Engineer: The target is a DUF4327 domain-containing protein from Cyanophyceae: MNTTIKYDIEVIKEEALQLVKKRLVNRQQPIYTLCKYIPHRDWVNFELELEKNEFLLRDRIIDLLNHESWEDDAGCI

The starting binder is an antibody Fv, numbered sequentially along each chain: VH: QVQLVQSGAEVKKPGASVKVSCKASGYTFTSYSIHWVRQAPGQGLEWVGWILRGSGKTFYAQKFRGRVTMTRDTSISTAYMELSRLRSDDTAVYYCARGFESEIGRIGIMDPWGRGTLVTVSS VL: QAVLTQPPSVSGAPGQRVTISCTGSSSNIGGDNFVHWYQQLPGTAPKLLIYENNNRPSGVPDRFSGSKSGTSASLAITGLQAEDEADYYCQSRDVYSRAEVFGGGTQLTVL

Predicted starting complex, target first:
């Protein structure tokens, strides 16, 4: 009943990736473009989680996604 | 009434530092960012940097990195910009402005602006 | 050396329509980045005039309007009045520099 949408940064990154794969957004667009796929009541939590992780609403979606790829690049010996 | 009140004019010699203050009133200070924008005499507006609302993280335009420091004291609703190693081409009016980054539908505006602080750098 | 390009000056007679262009690149206006406009009356601080491409804050008359297309934005002023004589600046965000960027400013003269 009291449902709080929990946005942690990993959920945000995964949802952004899925929207890019579906071609609903592209990597060069601002992160705030994702807000049209988020219920209005959840926008504050979305924004706070981004700030906590040093992302800005006007950063690019590619900046959000590329932090994951650095660790993948380092994984092979 | 949302207001930003800036410190008075400053005259400095090359090589010195200046610290400009910007006192906010009429709103919840920590809910908004503060931008700093300068305007040399007869010239256009130039963004210097900003201090982000909640976290207080700072971002500076590249030409000012290493010379500018932006801080705030939330207990007195005041933002500061300090510019070091002053040169004659730092002569400008320095404005503070309230920034909107977290309110979708108004992202990136600067409203209101302070009246500006003239910093004159001369030998 | 402004990142966004505006004409240095425009003029018009009272009652006429003028437009002020603002041209950027794909890293700012050309993306989904908003364009905002400021009016600076002589001897005063800038004042928000148009936000998010085409919205007017309370107190700004509807004879001011904005638009955005491609890498460019435009401010239109209809019914030109003497008190519109001011400098006008566009602003956007540049995603590569992570900086706010301004146009060089346009001086409007009412003849």
């Amino acid at each position: 009943m009291n449902t709080t949408i929990k946005y942690d940064i990993e959920v945000i990154k995964e949802e952004a990736l899925q929207l890019v794969k579906k071609r609903l957004v592209n990597r060069q667009q601002p992160i705030y473009t994702l807000c049209k796929y988020i219920p209005h009541r959840d926008w504050v939590n979305f924004e706070l989680e981004l700030e906590k992780n040093e992302f800005l609403l006007r950063d690019r979606i590619i900046d959000l996604l590329n932090h994951e790829s650095w660790e993948d690049d380092a994984g092979c010996i | 009434q949302v207001q930003l009140v800036q410190s008075g004019a400053e005259v400095k010699k090359p090589g010195a530092s200046v610290k400009v203050s910007c006192k906010a009133s009429g709103y919840t200070f920590t809910s908004y960012s503060i931008h700093w924008v300068r305007q040399a005499p007869g010239q256009g507006l130039e963004w210097v940097g900003w201090i982000l609302r909640g976290s207080g993280k700072t971002f500076y335009a590249q030409k000012f990195r290493g010379r500018v420091t932006m801080t705030r004291d939330t207990s007195i609703s005041t933002a500061y910009m300090e510019l070091s190693r002053l040169r004659s081409d730092d002569t400008a009016v320095y404005y503070c402005a309230r920034g909107f980054e977290s309110e979708i539908g108004r992202i990136g505006i600067m409203d209101p602006w302070g009246r500006g602080t003239l910093v004159t750098v001369s030998s | 050396q402004a990142v966004l390009t505006q004409p240095p000056s425009v003029s018009g007679a009272p009652g006429q329509r003028v437009t002020i262009s603002c041209t950027g690149s794909s890293s700012n206006i050309g993306g989904d980045n908003f364009v905002h406009w400021y009016q600076q009356l002589p001897g005063t601080a800038p004042k928000l005039l148009i936000y998010e491409n085409n919205n007017r804050p309370s107190g700004v008359p509807d004879r001011f309007s904005g638009s955005k297309s491609g890498t460019s934005a435009s401010l239109a002023i209809t019914g030109l009045q003497a008190e519109d004589e001011a400098d006008y600046y566009c602003q956007s965000r540049d995603v590569y520099s992570r900086a706010e960027v301004f146009g060089g400013g346009t001086q409007l003269t009412v003849l």

How does it sit?

Analyst: Every structure and outcome here is a model's prediction, not a measurement. The heavy chain covers target Leu56 and helical residues including Tyr32 and Trp43, and forms salt bridges with target Glu51, Glu54 and Arg58. The light chain meets the target around Pro30 and along the loop from Arg58 to Arg60.

Engineer: With that as the working design, what does light arginine 98 to threonine do?

Analyst: The arginine forms a salt bridge with target Asp59. The variant ranks far lower, with no reliable pose, probably because a short, neutral threonine cannot replace that pairing.

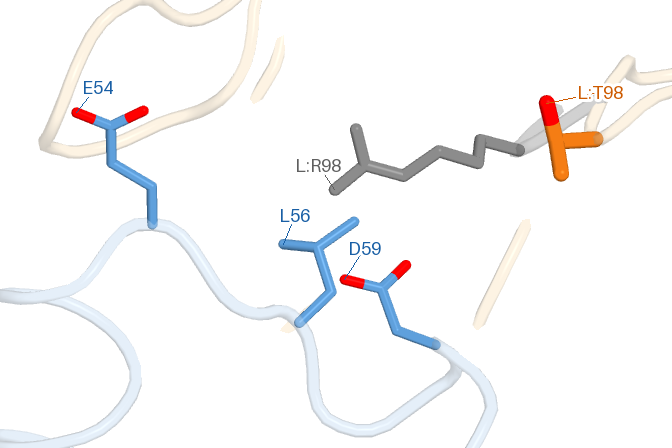
Light arginine 98 to threonine, with the old side chain gray, the new one orange, and target Glu54, Leu56 and Asp59 blue. Dashes in these pictures mark polar contacts in a single prediction; the discussion ignores those that don't recur across predictions.

Engineer: What about heavy arginine 53 to glycine with heavy isoleucine 107 to leucine?

Analyst: The arginine pairs with target Glu51, and the isoleucine rests against target Tyr32 and Arg58. Together the mutations rank far lower. The binder's placement is uncertain, and this round cannot separate their effects.

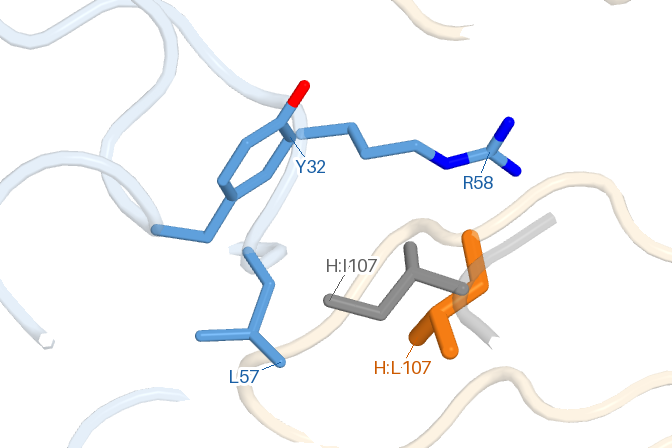
Heavy isoleucine 107 to leucine, overlaid on the earlier pose near target Tyr32, Leu57 and Arg58.

Engineer: And heavy arginine 53 to glutamate?

Analyst: This reverses the charge facing target Glu51, and the design ranks far lower. No dependable pose emerges; repulsion between the acids is a likely cause.

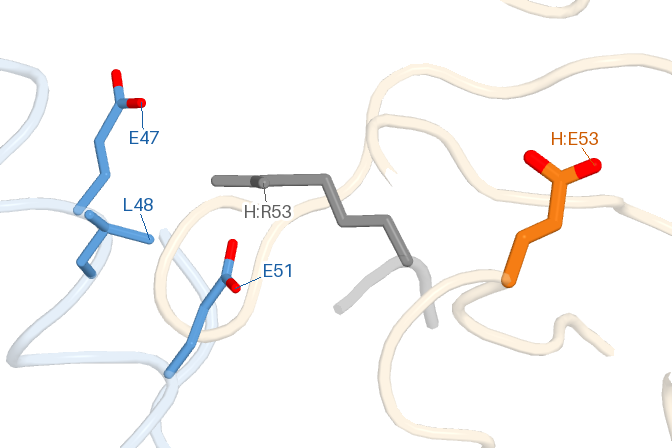
Heavy arginine 53 to glutamate, overlaid on the earlier pose near target Glu47, Leu48 and Glu51.

Engineer: Heavy arginine 53 to glycine on its own?

Analyst: Without the side chain that pairs with target Glu51, it ranks far lower and has no clear pose. Losing the arginine is evidently costly by itself, so the effect of heavy Leu107 remains unknown.

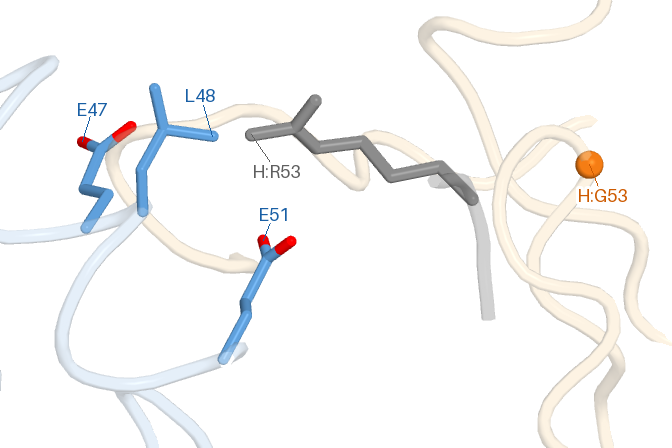
Heavy arginine 53 to glycine, overlaid on the earlier pose near target Glu47, Leu48 and Glu51.

Engineer: How does heavy leucine 52 to glycine fare?

Analyst: The leucine lies against target Leu56. Glycine ranks far lower, leaving the placement unresolved. It may both remove hydrophobic contact and loosen the binder's loop.

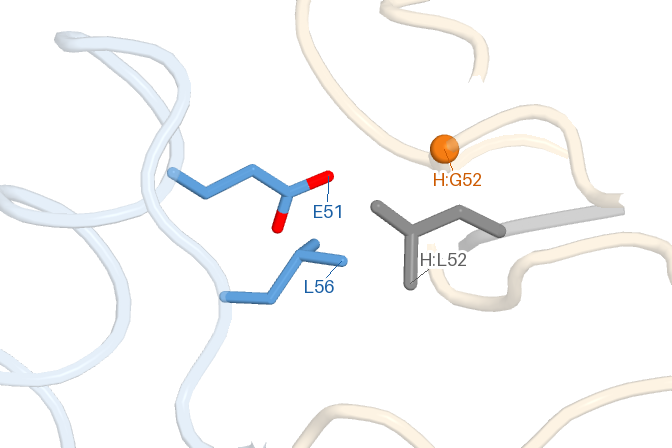
Heavy leucine 52 to glycine, beside target Glu51 and Leu56.

Engineer: Light glutamate 100 to tryptophan?

Analyst: The glutamate makes a salt bridge with target Arg58. Its replacement ranks far lower, without a trustworthy pose, presumably because the ring adds bulk and offers no countercharge.

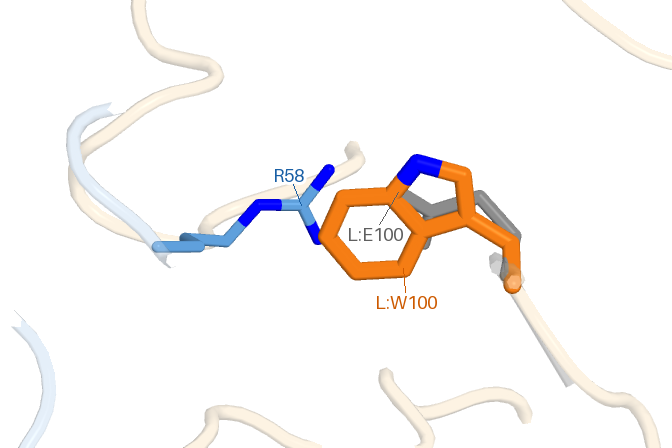
Light glutamate 100 to tryptophan, overlaid on the earlier pose near target Arg58.

Engineer: What happens with light arginine 98 to glutamate?

Analyst: The partner of target Asp59 becomes an acid, and the variant ranks far lower. It cannot be placed reliably. As with threonine, the missing positive charge is a plausible cause.

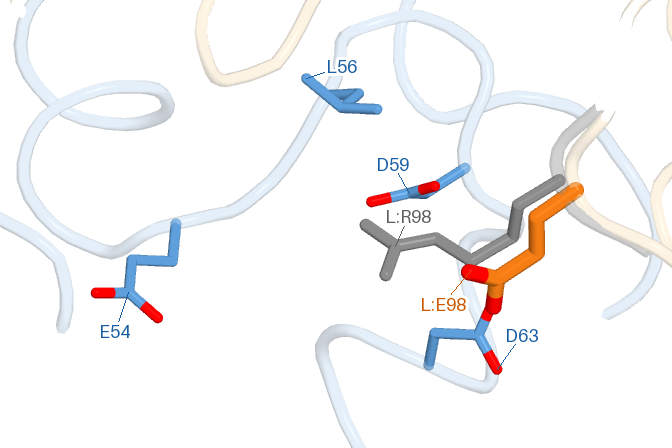
Light arginine 98 to glutamate, overlaid on the earlier pose near target Glu54, Leu56, Asp59 and Asp63.

Engineer: And light arginine 93 to serine?

Analyst: This arginine pairs with target Asp59. It also hydrogen-bonds to the backbone of target Arg58 and lies against that residue despite their like charges. Serine ranks far lower and gives no convincing pose, perhaps being too small to fill the space.

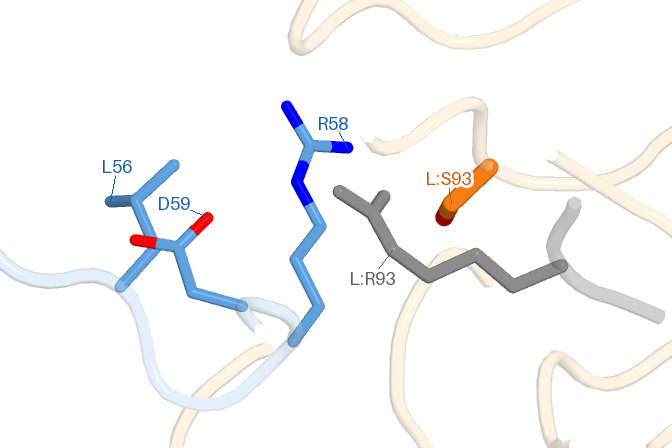
Light arginine 93 to serine, beside target Leu56, Arg58 and Asp59.

Engineer: Light arginine 93 to tryptophan?

Analyst: It replaces the same partner of target Arg58 and Asp59, and it ranks far higher, becoming the working design. The ring lies against target Leu56 and Arg58 and keeps the backbone hydrogen bond. Bulk without charge repulsion seems to suit this spot. Elsewhere, heavy Ser55 and Lys57 gain contact with target Glu51, while light Asp32 loses its hydrogen bonds to target Gln29 and Tyr32, and light Phe34 leaves that tyrosine.

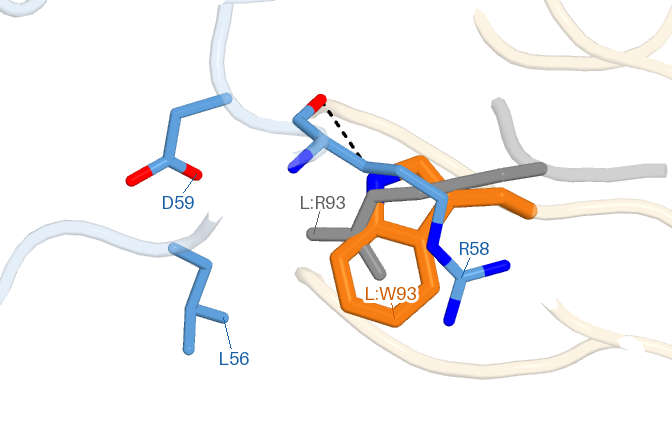
Light arginine 93 to tryptophan, beside target Leu56, Arg58 and Asp59.

Engineer: What about heavy leucine 52 to histidine?

Analyst: The leucine now sits against target Glu51. With histidine the design ranks far lower. The ring keeps that contact and adds a hydrogen bond, while heavy Lys57 loses its packing on the same glutamate. These changes do not readily explain so large a drop.

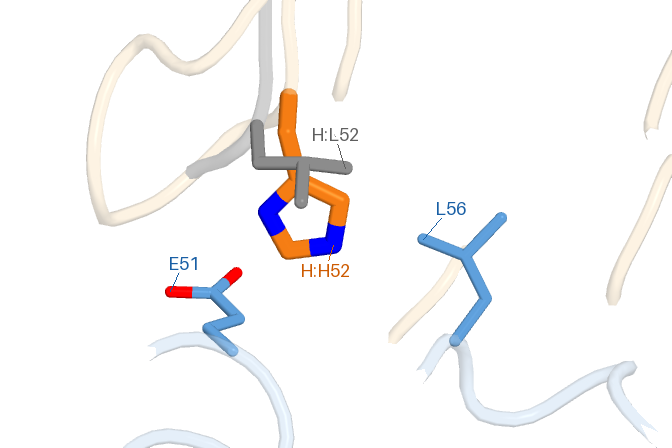
Heavy leucine 52 to histidine, beside target Glu51 and Leu56.

Engineer: Heavy phenylalanine 59 to tyrosine with light arginine 98 to lysine?

Analyst: Both old residues touch target Leu56, and the arginine also bonds to target Asp59 and the Glu54 backbone. The pair ranks far lower. Tyrosine keeps its contact, but lysine retains only the salt bridge. Heavy Ser55 also loses contacts with target Glu51, as does light Asp32 with target Pro30. Arginine's broad, hydrogen-bonding tip may matter, though either mutation could be responsible.

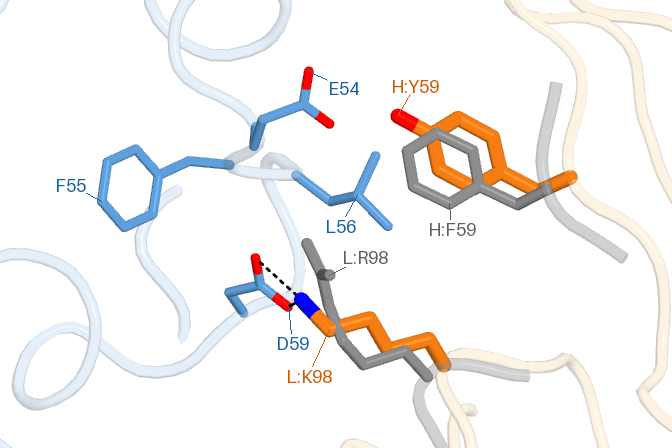
Light arginine 98 to lysine and heavy phenylalanine 59 to tyrosine, beside target Glu54, Phe55, Leu56 and Asp59.

Engineer: And light arginine 98 to leucine?

Analyst: Giving up the arginine that reaches target Glu54, Leu56 and Asp59 ranks far lower, with no credible pose. A hydrophobic side chain apparently cannot stand in for its polar bonds.

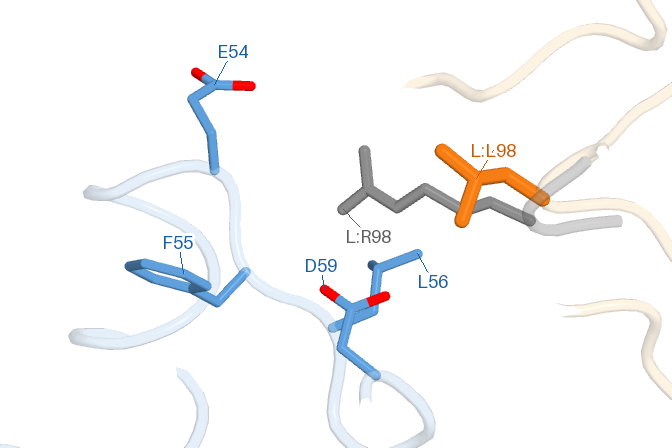
Light arginine 98 to leucine, overlaid on the earlier pose near target Glu54, Phe55, Leu56 and Asp59.

Engineer: How about heavy serine 55 to valine?

Analyst: The serine touches and hydrogen-bonds to target Glu51. Valine ranks higher and is carried forward. It keeps the packing and backbone bond and also reaches target Lys52, while heavy Gly54, Gly56 and Lys57 gain backbone hydrogen bonds to target Glu51. The branched side chain may settle the loop around that glutamate.

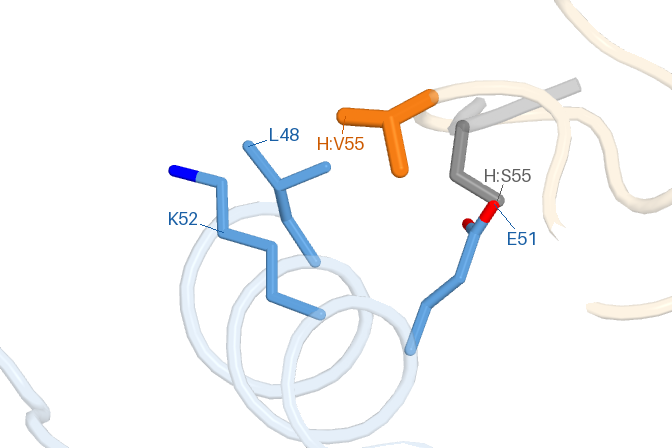
Heavy serine 55 to valine, beside target Leu48, Glu51 and Lys52.

Engineer: Heavy lysine 57 to valine?

Analyst: The lysine contacts target Glu51 and Lys52 and pairs with target Glu54. This variant ranks lower. Valine holds only the Glu51 contacts, and a new hydrogen bond from heavy Ser102 to target Glu47 seems not to offset the lost reach and charge.

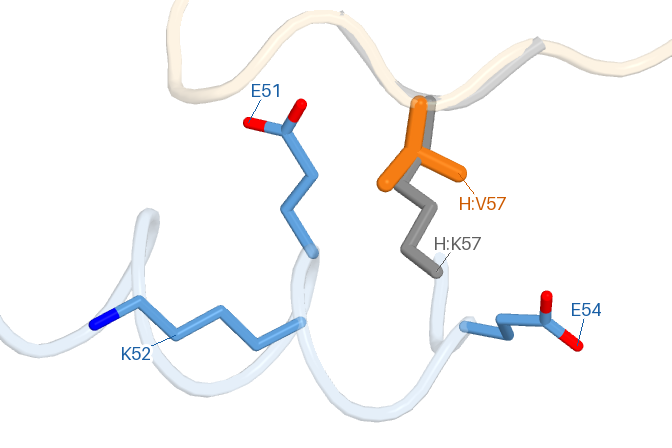
Heavy lysine 57 to valine, beside target Glu51, Lys52 and Glu54.

Engineer: What of heavy glycine 54 to leucine with heavy serine 102 to glycine?

Analyst: Heavy Gly54 bonds through its backbone to target Glu51, and heavy Ser102 only grazes target Glu47. The combination ranks higher, so both mutations enter the working design. Leucine keeps the bond and nestles against target Val44, Glu47 and Leu48, while the new glycine makes little contact. Heavy Glu101 regains its salt bridge with target Arg58, light Tyr96 meets target Arg60, and heavy Ile107 loses contact with target Leu57. Covering the helix plausibly helps, but neither mutation is tested alone.

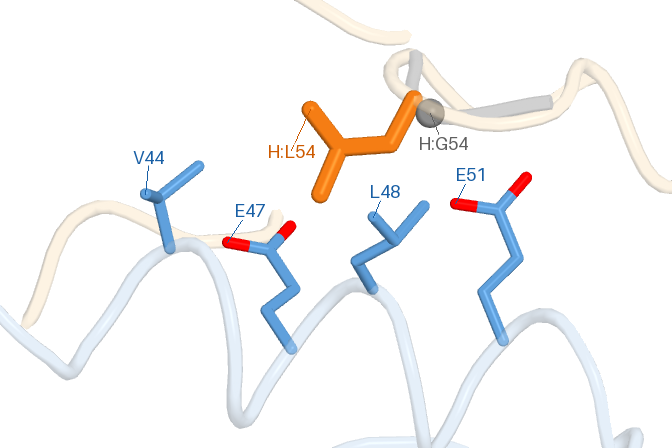
Heavy glycine 54 to leucine, beside target Val44, Glu47, Leu48 and Glu51.

Engineer: Heavy glutamate 101 to aspartate with light arginine 98 to lysine?

Analyst: The glutamate pairs with target Arg58, and the arginine engages target Glu54, Leu56 and Asp59. The result ranks lower. Aspartate loses the salt bridge, lysine holds only target Asp59, and heavy Leu54 and Lys57 shed some packing. Both replacements may be too short, though their shares are unknown.

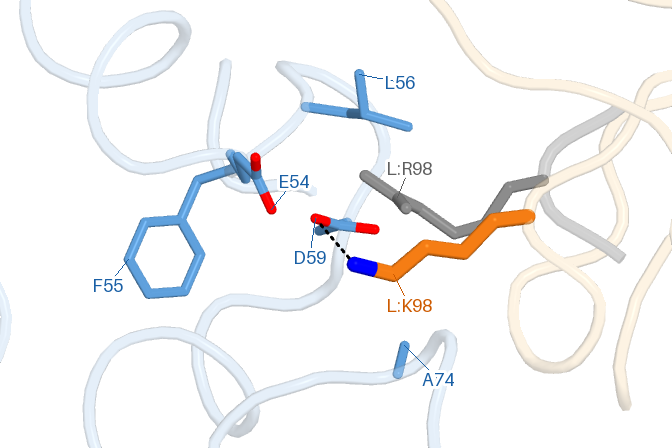
Light arginine 98 to lysine, beside target Glu54, Phe55, Leu56 and Asp59.

Engineer: And heavy arginine 53 to leucine?

Analyst: In the working design, this arginine pairs with target Glu47. Leucine ranks far lower and leaves the pose in doubt. Like glycine and glutamate, it suggests that this acidic helix calls for a positive partner.

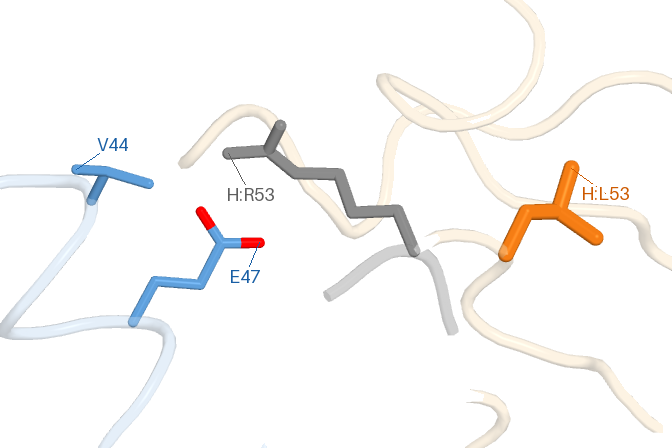
Heavy arginine 53 to leucine, overlaid on the earlier pose near target Val44 and Glu47.

Engineer: Which design ranks highest overall?

Analyst: The one carrying light Trp93 with heavy Leu54, Val55 and Gly102. It ranks far higher than the start, and its interface is predicted with confidence.

Its sequence is: VH: QVQLVQSGAEVKKPGASVKVSCKASGYTFTSYSIHWVRQAPGQGLEWVGWILRLVGKTFYAQKFRGRVTMTRDTSISTAYMELSRLRSDDTAVYYCARGFEGEIGRIGIMDPWGRGTLVTVSS VL: QAVLTQPPSVSGAPGQRVTISCTGSSSNIGGDNFVHWYQQLPGTAPKLLIYENNNRPSGVPDRFSGSKSGTSASLAITGLQAEDEADYYCQSWDVYSRAEVFGGGTQLTVL

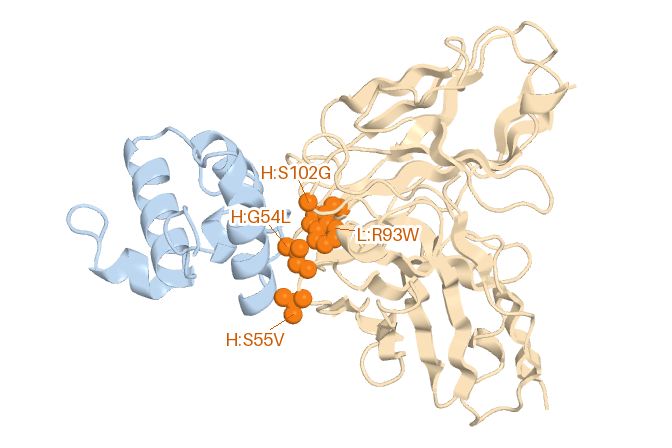
The whole final complex, with the target pale blue, the binder pale orange and side chains that differ from the start as orange spheres.

Engineer: So what does this target want from a binder?

Analyst: The predictions favor positive side chains facing its acids: heavy Arg53 at target Glu47, heavy Lys57 at target Glu54, and light Arg98 at target Asp59. Around target Arg58 they favor the acids light Glu100 and heavy Glu101, plus a large neutral ring, light Trp93.

They also favor hydrophobic cover, with heavy Trp50 and Phe59 on target Leu56, and heavy Ile104 and Ile107 on target Tyr32. Heavy Leu52, Leu54 and Val55 line the helix, in a loop whose backbone grips target Glu51.

They argue against removing or reversing those charges, placing glycine or histidine at heavy 52, and shrinking light 93 to serine. Even conservative pairs of mutations that include light Lys98 rank lower, so shape and reach probably matter alongside charge.